# Designing a minibinder against Regulator of ribonuclease activity B

The starting design was a helical minibinder of 86 residues, set across a helix, a loop and the acidic tail of the bacterial protein Regulator of ribonuclease activity B. Nothing was measured in a lab: structures and outcomes alike came from computer prediction.

Target: MSIERLLKAQQEETRDIVQSLLDDGSDPDAEYMIEHHFSSTNFDRLEKAAVDAFKLGFEVTDAEELELDDGSVILCFDAIANHALDVDLIDKACEQLINLAAKQKVDYDGWGTYFMGDDEDFDDEDDDEDYDKDGFPIERH

Starting binder: SRRIRELLRRLLRELNRRFTEEGAENFDVERNREILDRIRRIAEERGLISEEEWERFIEALRSGDADERYRHMFRFLTELGERLRR

Predicted starting complex, target first:
Amino acid sequence: MSIERLLKAQQEETRDIVQSLLDDGSDPDAEYMIEHHFSSTNFDRLEKAAVDAFKLGFEVTDAEELELDDGSVILCFDAIANHALDVDLIDKACEQLINLAAKQKVDYDGWGTYFMGDDEDFDDEDDDEDYDKDGFPIERH
Amino acid sequence: SRRIRELLRRLLRELNRRFTEEGAENFDVERNREILDRIRRIAEERGLISEEEWERFIEALRSGDADERYRHMFRFLTELGERLRR
């Protein structure tokens, strides 16, 4: 699929995502964490894409392994931008990042956002008394 | 504990944010000493990074060119993230 077709398809998807968020009551003028997803089976290529995303001014997450439904493993990271829910800003970022993915031969897998707070469902809740809020051990007598 | 791992994740994310905002060419280890010291203490105490690995990372941030700094930051975040998930 040509880059032009990918860009057009992504622009259509972006408008669908934004409309869905607006329909669910999102404030378009609030600041959102816009996460652009990248993947590859090749870590060297993924690293080069991550470096290029850094250079464009995106925050770049650590890479993680994702197991696909067929049991194969792919490597992923996100390029993050924080801004209003603005189609023009998102379209501009998608164009940059789709071209970046083509250059480095990795996949651009679209974008998403997570608006509400982090609900951390950890399996253990009872151990904070031994550390202060900065993570240092508390001395006991 | 799992709370200490969560704190380390938050510190690494904040480091990443600062590095991104300052840019590799302008990132100053001494200006960011406080957060780097907190990360080092927790990561070394938990056995997640060796003194040698830490010193290589810091040396890259001090004297590497921009590409080397970006690459070493991405590798550092990825390696610690992976070790935190074990």

The binder's helix 4 made most of the contacts. Its Y70 and F74 lay against the target helix running from F43 to K55, and its T78 and R85 hydrogen-bonded to the backbone of target A63. Binder D67, R75 and R85 formed salt bridges. Helix 1 met the target around F54, E59 and V60, and both it and helix 2 reached the tail.

Each mutant was built on the working design, meaning the best so far, and compared with it. Substitutions always refer to the binder.

## The aromatic patch and the tail

The first mutant, carrying S1I and F74Y, was predicted to bind much less tightly than the starting design. S1, at the binder's tip, had only grazed target D127, whereas F74 sat among target F43, E47, A50, V60, A63 and F77. No reliable pose emerged. Burying a tyrosine hydroxyl in that mostly nonpolar pocket is the likelier problem, but the substitutions were not tested separately.

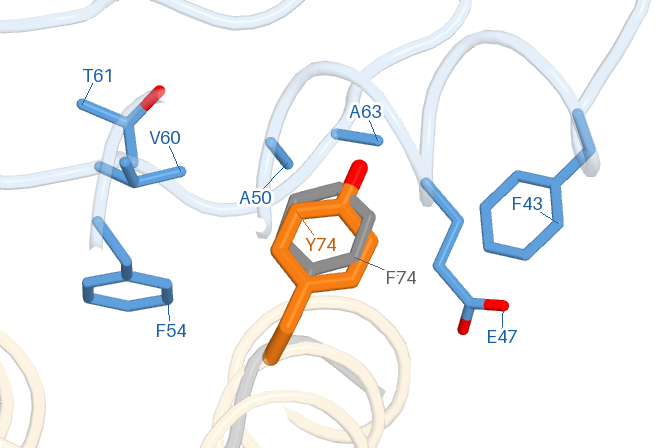
F74Y laid onto the earlier pose near target F43, E47, A50 and V60, with the old side chain gray, the new one orange and target residues blue. Only one of the repeated predictions is pictured each time, with dashes for its possible hydrogen bonds; a bond that most other predictions lack is treated as absent in the text.

Changing the binder by R41L caused a large impairment in modelled binding. The arginine, on helix 2, had rested against F136 in the target's tail. Leucine might seem a reasonable partner for an aromatic ring, but the mutant could not be placed with confidence, leaving the cause unclear.

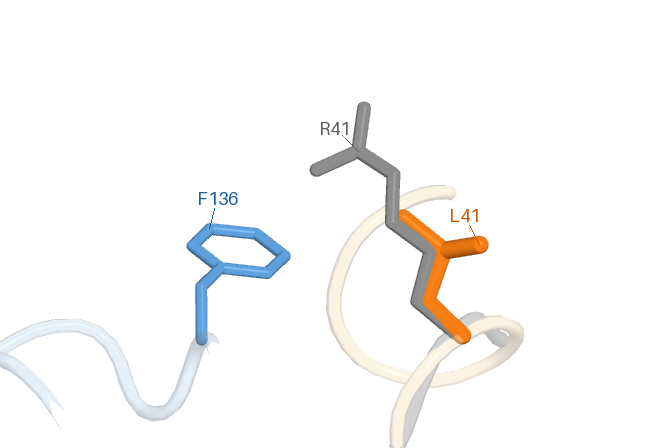
R41L laid onto the earlier pose, beside target F136.

## The loop around E59 and D62, and the periphery

With N16K, predicted binding dropped sharply. N16, on helix 1, had lain against target E59 and hydrogen-bonded to the backbone of V60. The lysine mutant had no dependable pose. A positive charge looks attractive beside E59, but the short amide probably supplied a hydrogen-bond geometry that lysine could not reproduce.

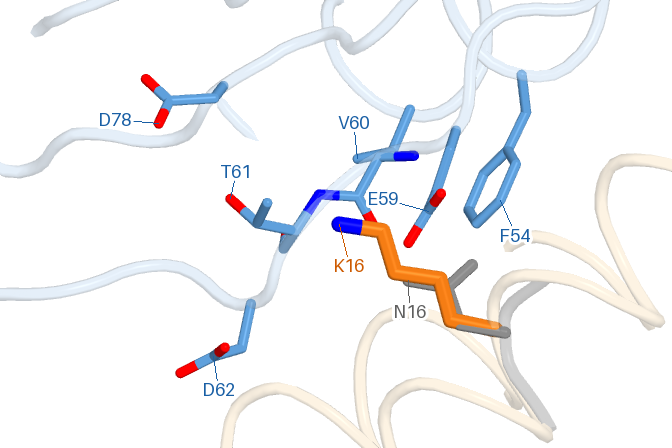
N16K laid onto the earlier pose, near target E59, V60, T61 and D62.

Giving the binder R31E made essentially no difference to computed binding. Neither side chain at this helix 2 position held a lasting contact with the target. Elsewhere, binder T20 settled against target F58 and binder R38 lost its packing on D134. The working design stayed as it was.

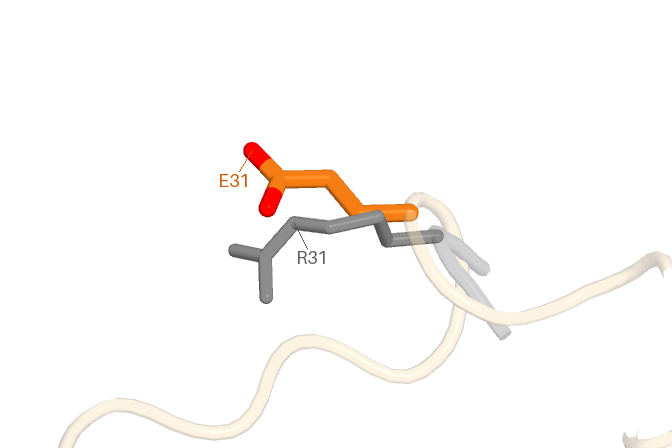
R31E, with no target residue close enough to draw.

The mutant combining R71Q and L77R was expected to bind less avidly than the working design. On helix 4, R71 had lain against target E47 and L77 against D62. Although arginine could in principle pair with D62, no trustworthy pose resulted, and the loss could not be assigned to either substitution.

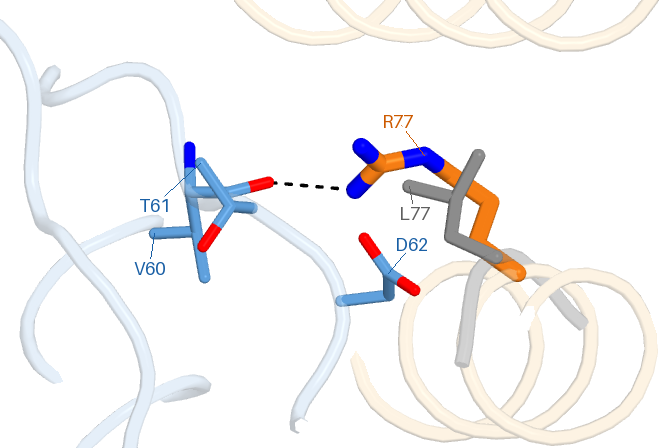
L77R with target V60, T61 and D62.

The T20R mutant was predicted to bind far less tightly. T20, on helix 1, had brushed target F54, G57, F58 and E59. Arginine gave no convincing pose, perhaps because so long a side chain had little room against that loop.

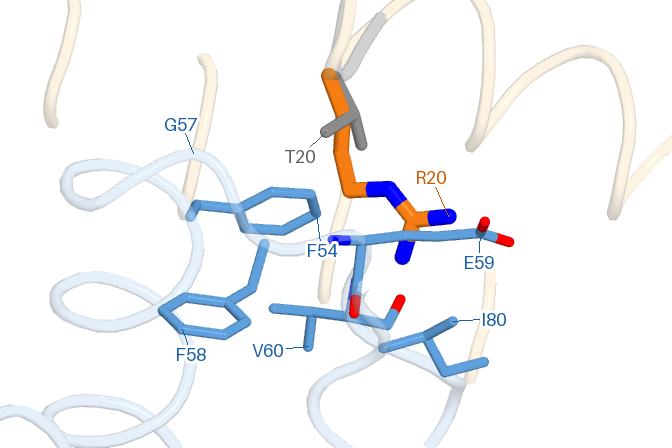
T20R laid onto the earlier pose, near target F54, G57, F58 and E59.

## Helix 2 and the flanks of the interface

After R41E, modelled binding was enhanced, and this mutant became the working design. The pose shifted, the glutamate kept no steady contact in place of arginine's with target F136, and binder R38 lost its packing on D134. Evidently the F136 contact was dispensable, so its loss alone would not explain R41L. Glutamate may have favored a different placement of the tail, but the contacts did not show why that helped.

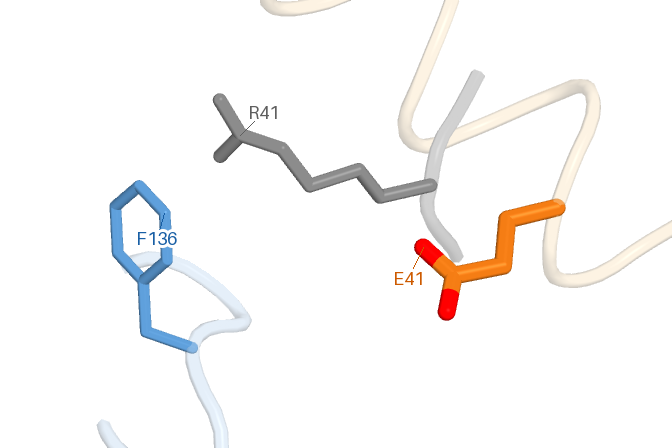
R41E with target F136.

With T20Y, predicted binding fell steeply. In the new working design, T20 rested on target E59, and tyrosine left the complex without a reliable pose. Arginine and tyrosine differ in chemistry but share bulk, which suggests a size limit here.

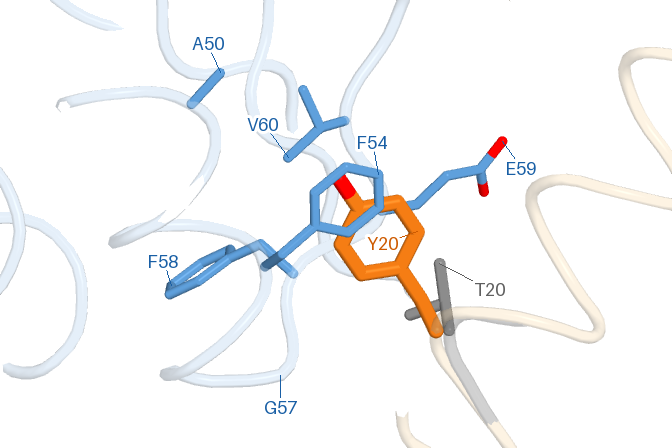
T20Y laid onto the earlier pose, near target F54, G57, F58, E59 and V60.

Introducing L48D and R71A together improved computed binding, and both were carried forward. Position 48, in a binder loop, had no regular target contact before or after. A71 still lay against target E47, while binder R75 gained a contact with F43. A smaller residue at 71 may have let helix 4 settle more closely, though L48D could also have contributed.

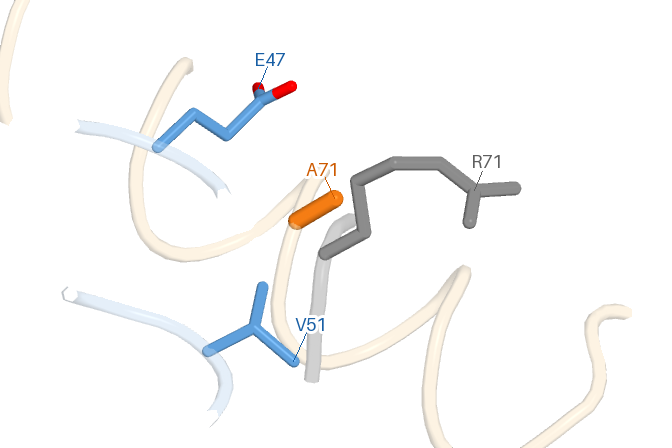
R71A with target E47 and V51.

## Where the binder meets the acidic tail

The mutant with L11K and M73Q was expected to bind less well than the working design. On helix 1, L11 had skimmed target D134 and G135, which lysine no longer did. On helix 4, methionine and glutamine alike only grazed F54.

The pose moved, bringing binder R5 into salt bridges with target D62 and E64, and binder R9 against T61. However, binder N16 lost its hydrogen bond to V60, F19 left F54, and T20 left E59. The new charge pairs apparently did not make up for those losses, though which substitution drove the shift was unresolved.

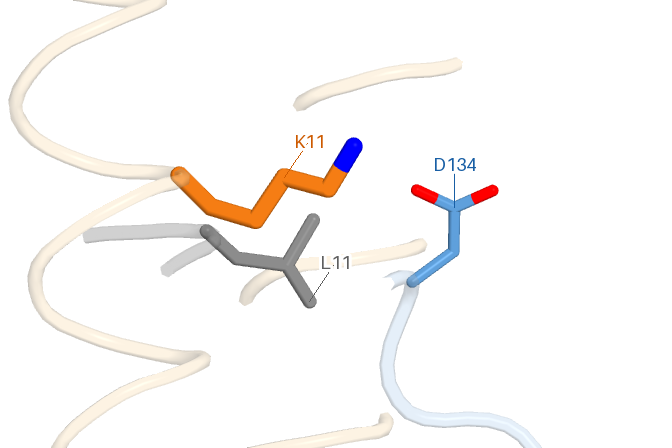
L11K near target D134, with the old binder laid onto the new pose.

The L7E mutant was predicted to bind about as tightly as the working design and was not kept. L7, on helix 1, had lain against target Y131 and G135. Glutamate held neither contact and the pose shifted, suggesting that this patch of tail contributed little.

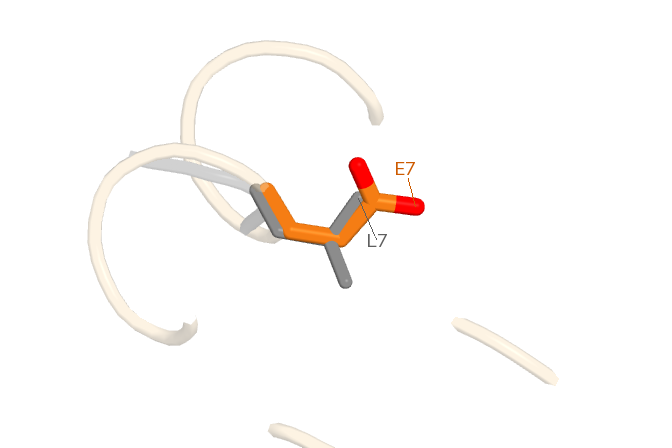
L7E with the old binder laid onto the new pose and no target residue close enough to draw.

Changing the binder by R10Q impaired modelled binding. R10, also on helix 1, had only lightly touched target F122 and K133, and glutamine made no lasting contact. As the pose shifted, binder L7 left Y131 and binder R75 lost its packing on E47. Given the L7E result, the disturbance at E47 seems the more likely cause.

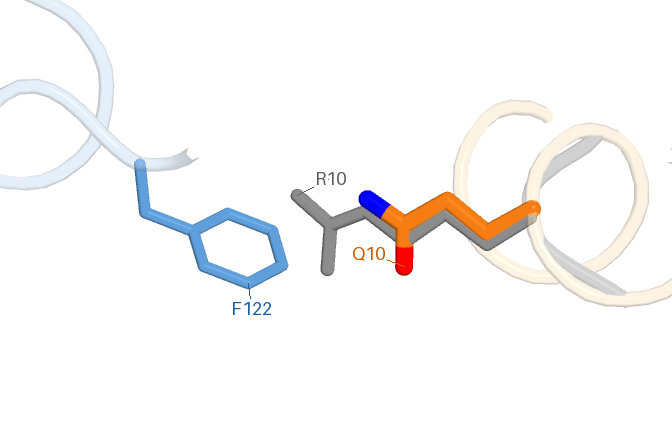
R10Q near target F122, with the old binder laid onto the new pose.

With R38K, predicted binding held steady, and the working design was retained. By this stage R38, on helix 2, lay against target Y131 and F136 and hydrogen-bonded to the backbone of G135. Lysine merely brushed D134, the pose shifted, and binder L7 again left Y131. Once more, tail contacts appeared expendable.

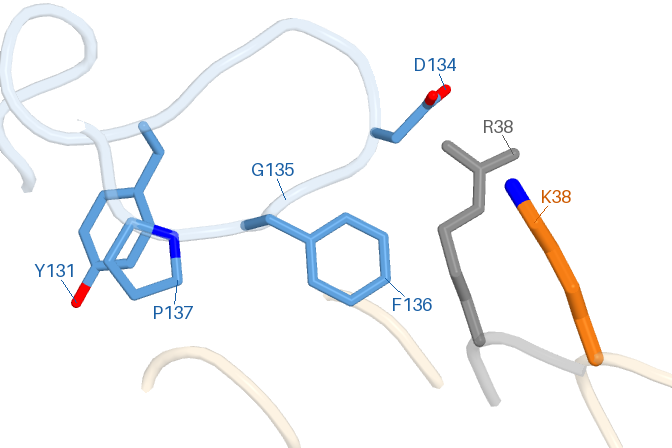
R38K with target Y131, D134, G135 and F136.

## Helix 4 and the neighboring face of helix 1

Giving the binder R75N produced a large loss of computed binding. R75, on helix 4, had lain against target F43 and E47 and formed a salt bridge with E47. Asparagine yielded no dependable pose, plausibly because it lacks both the reach and the charge for those contacts.

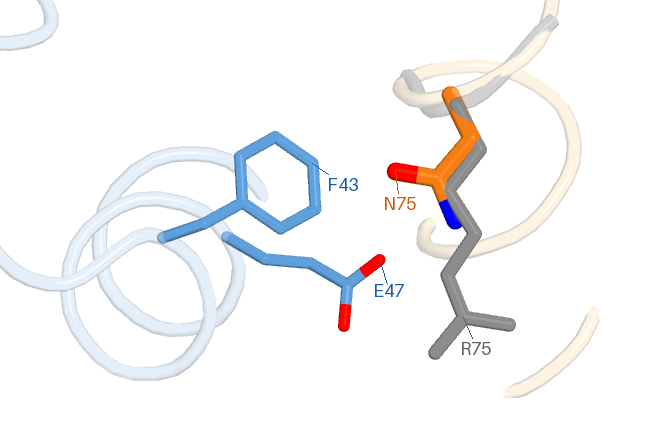
R75N laid onto the earlier pose, beside target F43 and E47.

The E79R mutant was expected to bind more avidly and became the working design. Neither side chain at this helix 4 position touched the target consistently, so contacts did not explain the gain. Longer-range attraction to the acidic target is one possibility.

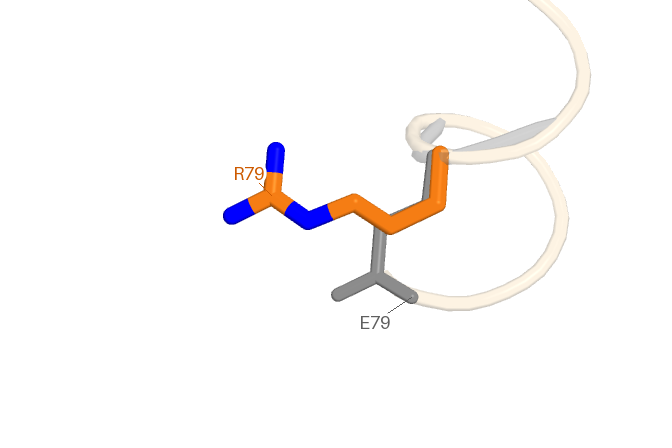
E79R with the old binder laid onto the new pose and no target residue close enough to draw.

The T20V mutant was predicted to bind less tightly. Threonine had rested on target E59, whereas valine lay against F54, G57 and F58. More nonpolar contact thus brought no benefit. Because the two side chains are similar in size, threonine's hydroxyl may have mattered as well as its compactness.

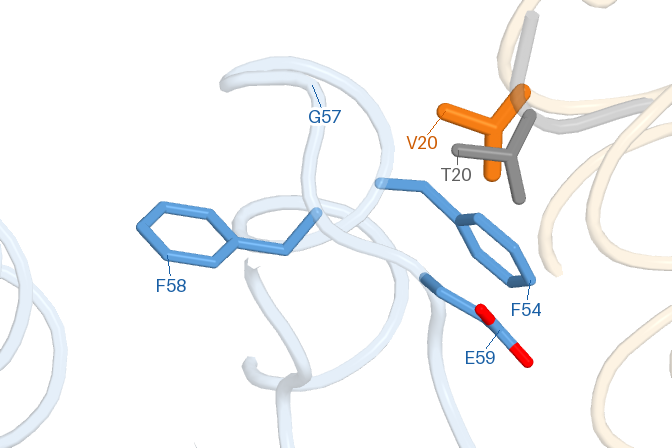
T20V with target F54, G57, F58 and E59.

Combining E6D and A71P severely impaired modelled binding. E6, on helix 1, had no steady target contact by then, while A71 lay against target E47. The mutant could not be placed reliably. Proline tends to disrupt helices, making A71P the stronger suspect, but it was not tested alone.

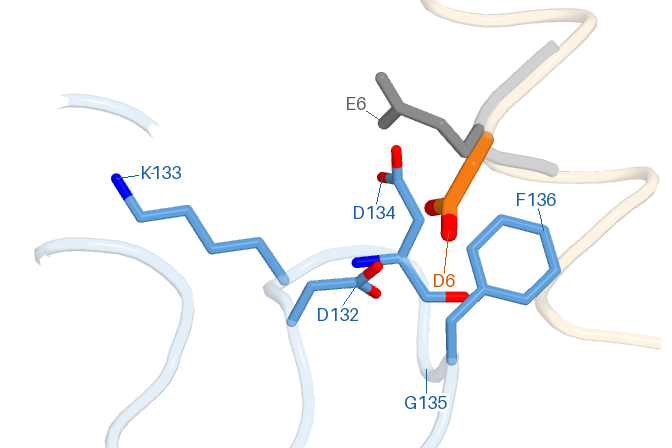
E6D laid onto the earlier pose, near target D132, K133, D134, G135 and F136.

With A71M, predicted binding dropped sharply. Alanine had sat against target E47, and methionine gave no convincing pose. Crowding is possible, but the long original arginine had been tolerated in earlier designs, so size alone is a poor explanation. A large nonpolar group may simply have been ill suited to that acidic neighbor.

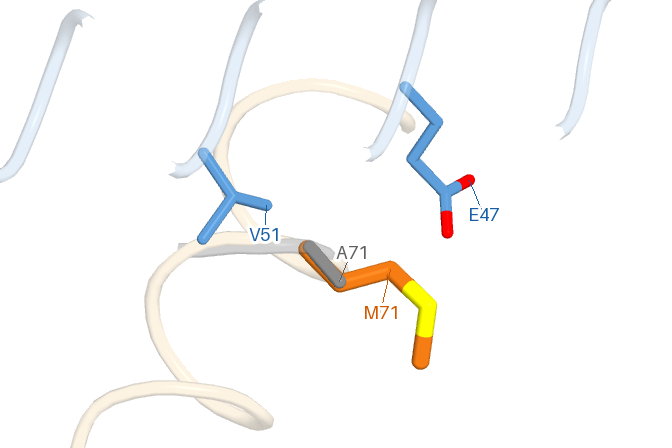
A71M laid onto the earlier pose, beside target E47 and V51.

Giving the binder R83E improved computed binding, and the substitution was kept. Neither residue at this helix 4 position made a persistent target contact. The charge change was opposite to that of E79R, arguing against a simple preference for positive charge. Glutamate might have stabilized the helix by pairing with the binder's R79 one turn away, though that is only an inference.

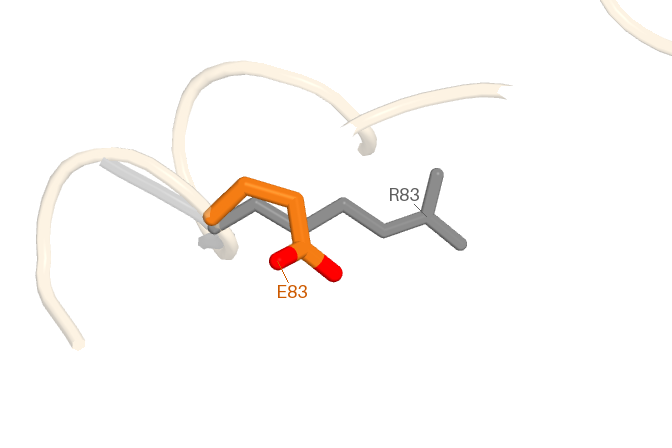
R83E with the old binder laid onto the new pose and no target residue close enough to draw.

## The complex as a whole

The best design carried R41E, L48D, R71A, E79R and R83E. It was predicted to bind far better than the starting design, with a confidently modelled interface. Of the substituted residues, only A71 was in steady contact with the target.

Final binder: SRRIRELLRRLLRELNRRFTEEGAENFDVERNREILDRIREIAEERGDISEEEWERFIEALRSGDADERYAHMFRFLTRLGEELRR

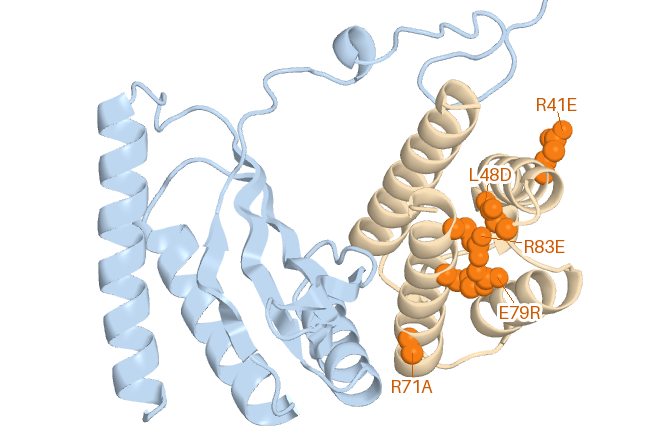
The final complex, with the target pale blue, the binder pale orange and side chains that differ from the start as orange spheres.

## What this target wants from a binder

The predictions favored a helix laid across the target's F43 to K55 helix and its V60 to E64 stretch. Binder F74 filled the central nonpolar pocket, and a long, positive R75 met target F43 and E47. Alanine served at binder position 71, where methionine, and probably proline, are best avoided.

Along the target's loop, the predictions favored compact polar residues: binder N16 for the backbone of V60, and binder T20 beside E59. Lysine at 16 and arginine, tyrosine or valine at 20 all lowered predicted binding.

Other contacts persisted from start to finish without being tested individually. Binder Y70 and F19 covered target F54, L77 lay against D62, and T78 bonded to the backbone of A63. Binder D67 paired with target K55, and binder R85 with D62 and E64.

Contacts with the acidic tail were often dispensable, although nearby substitutions such as R41L and R10Q still cost predicted binding. Away from direct contact, the predictions favored E41, R79 and E83, with D48 accepted alongside A71. Charge was best judged position by position, since adding a positive residue near this acidic surface was no guarantee of a predicted gain.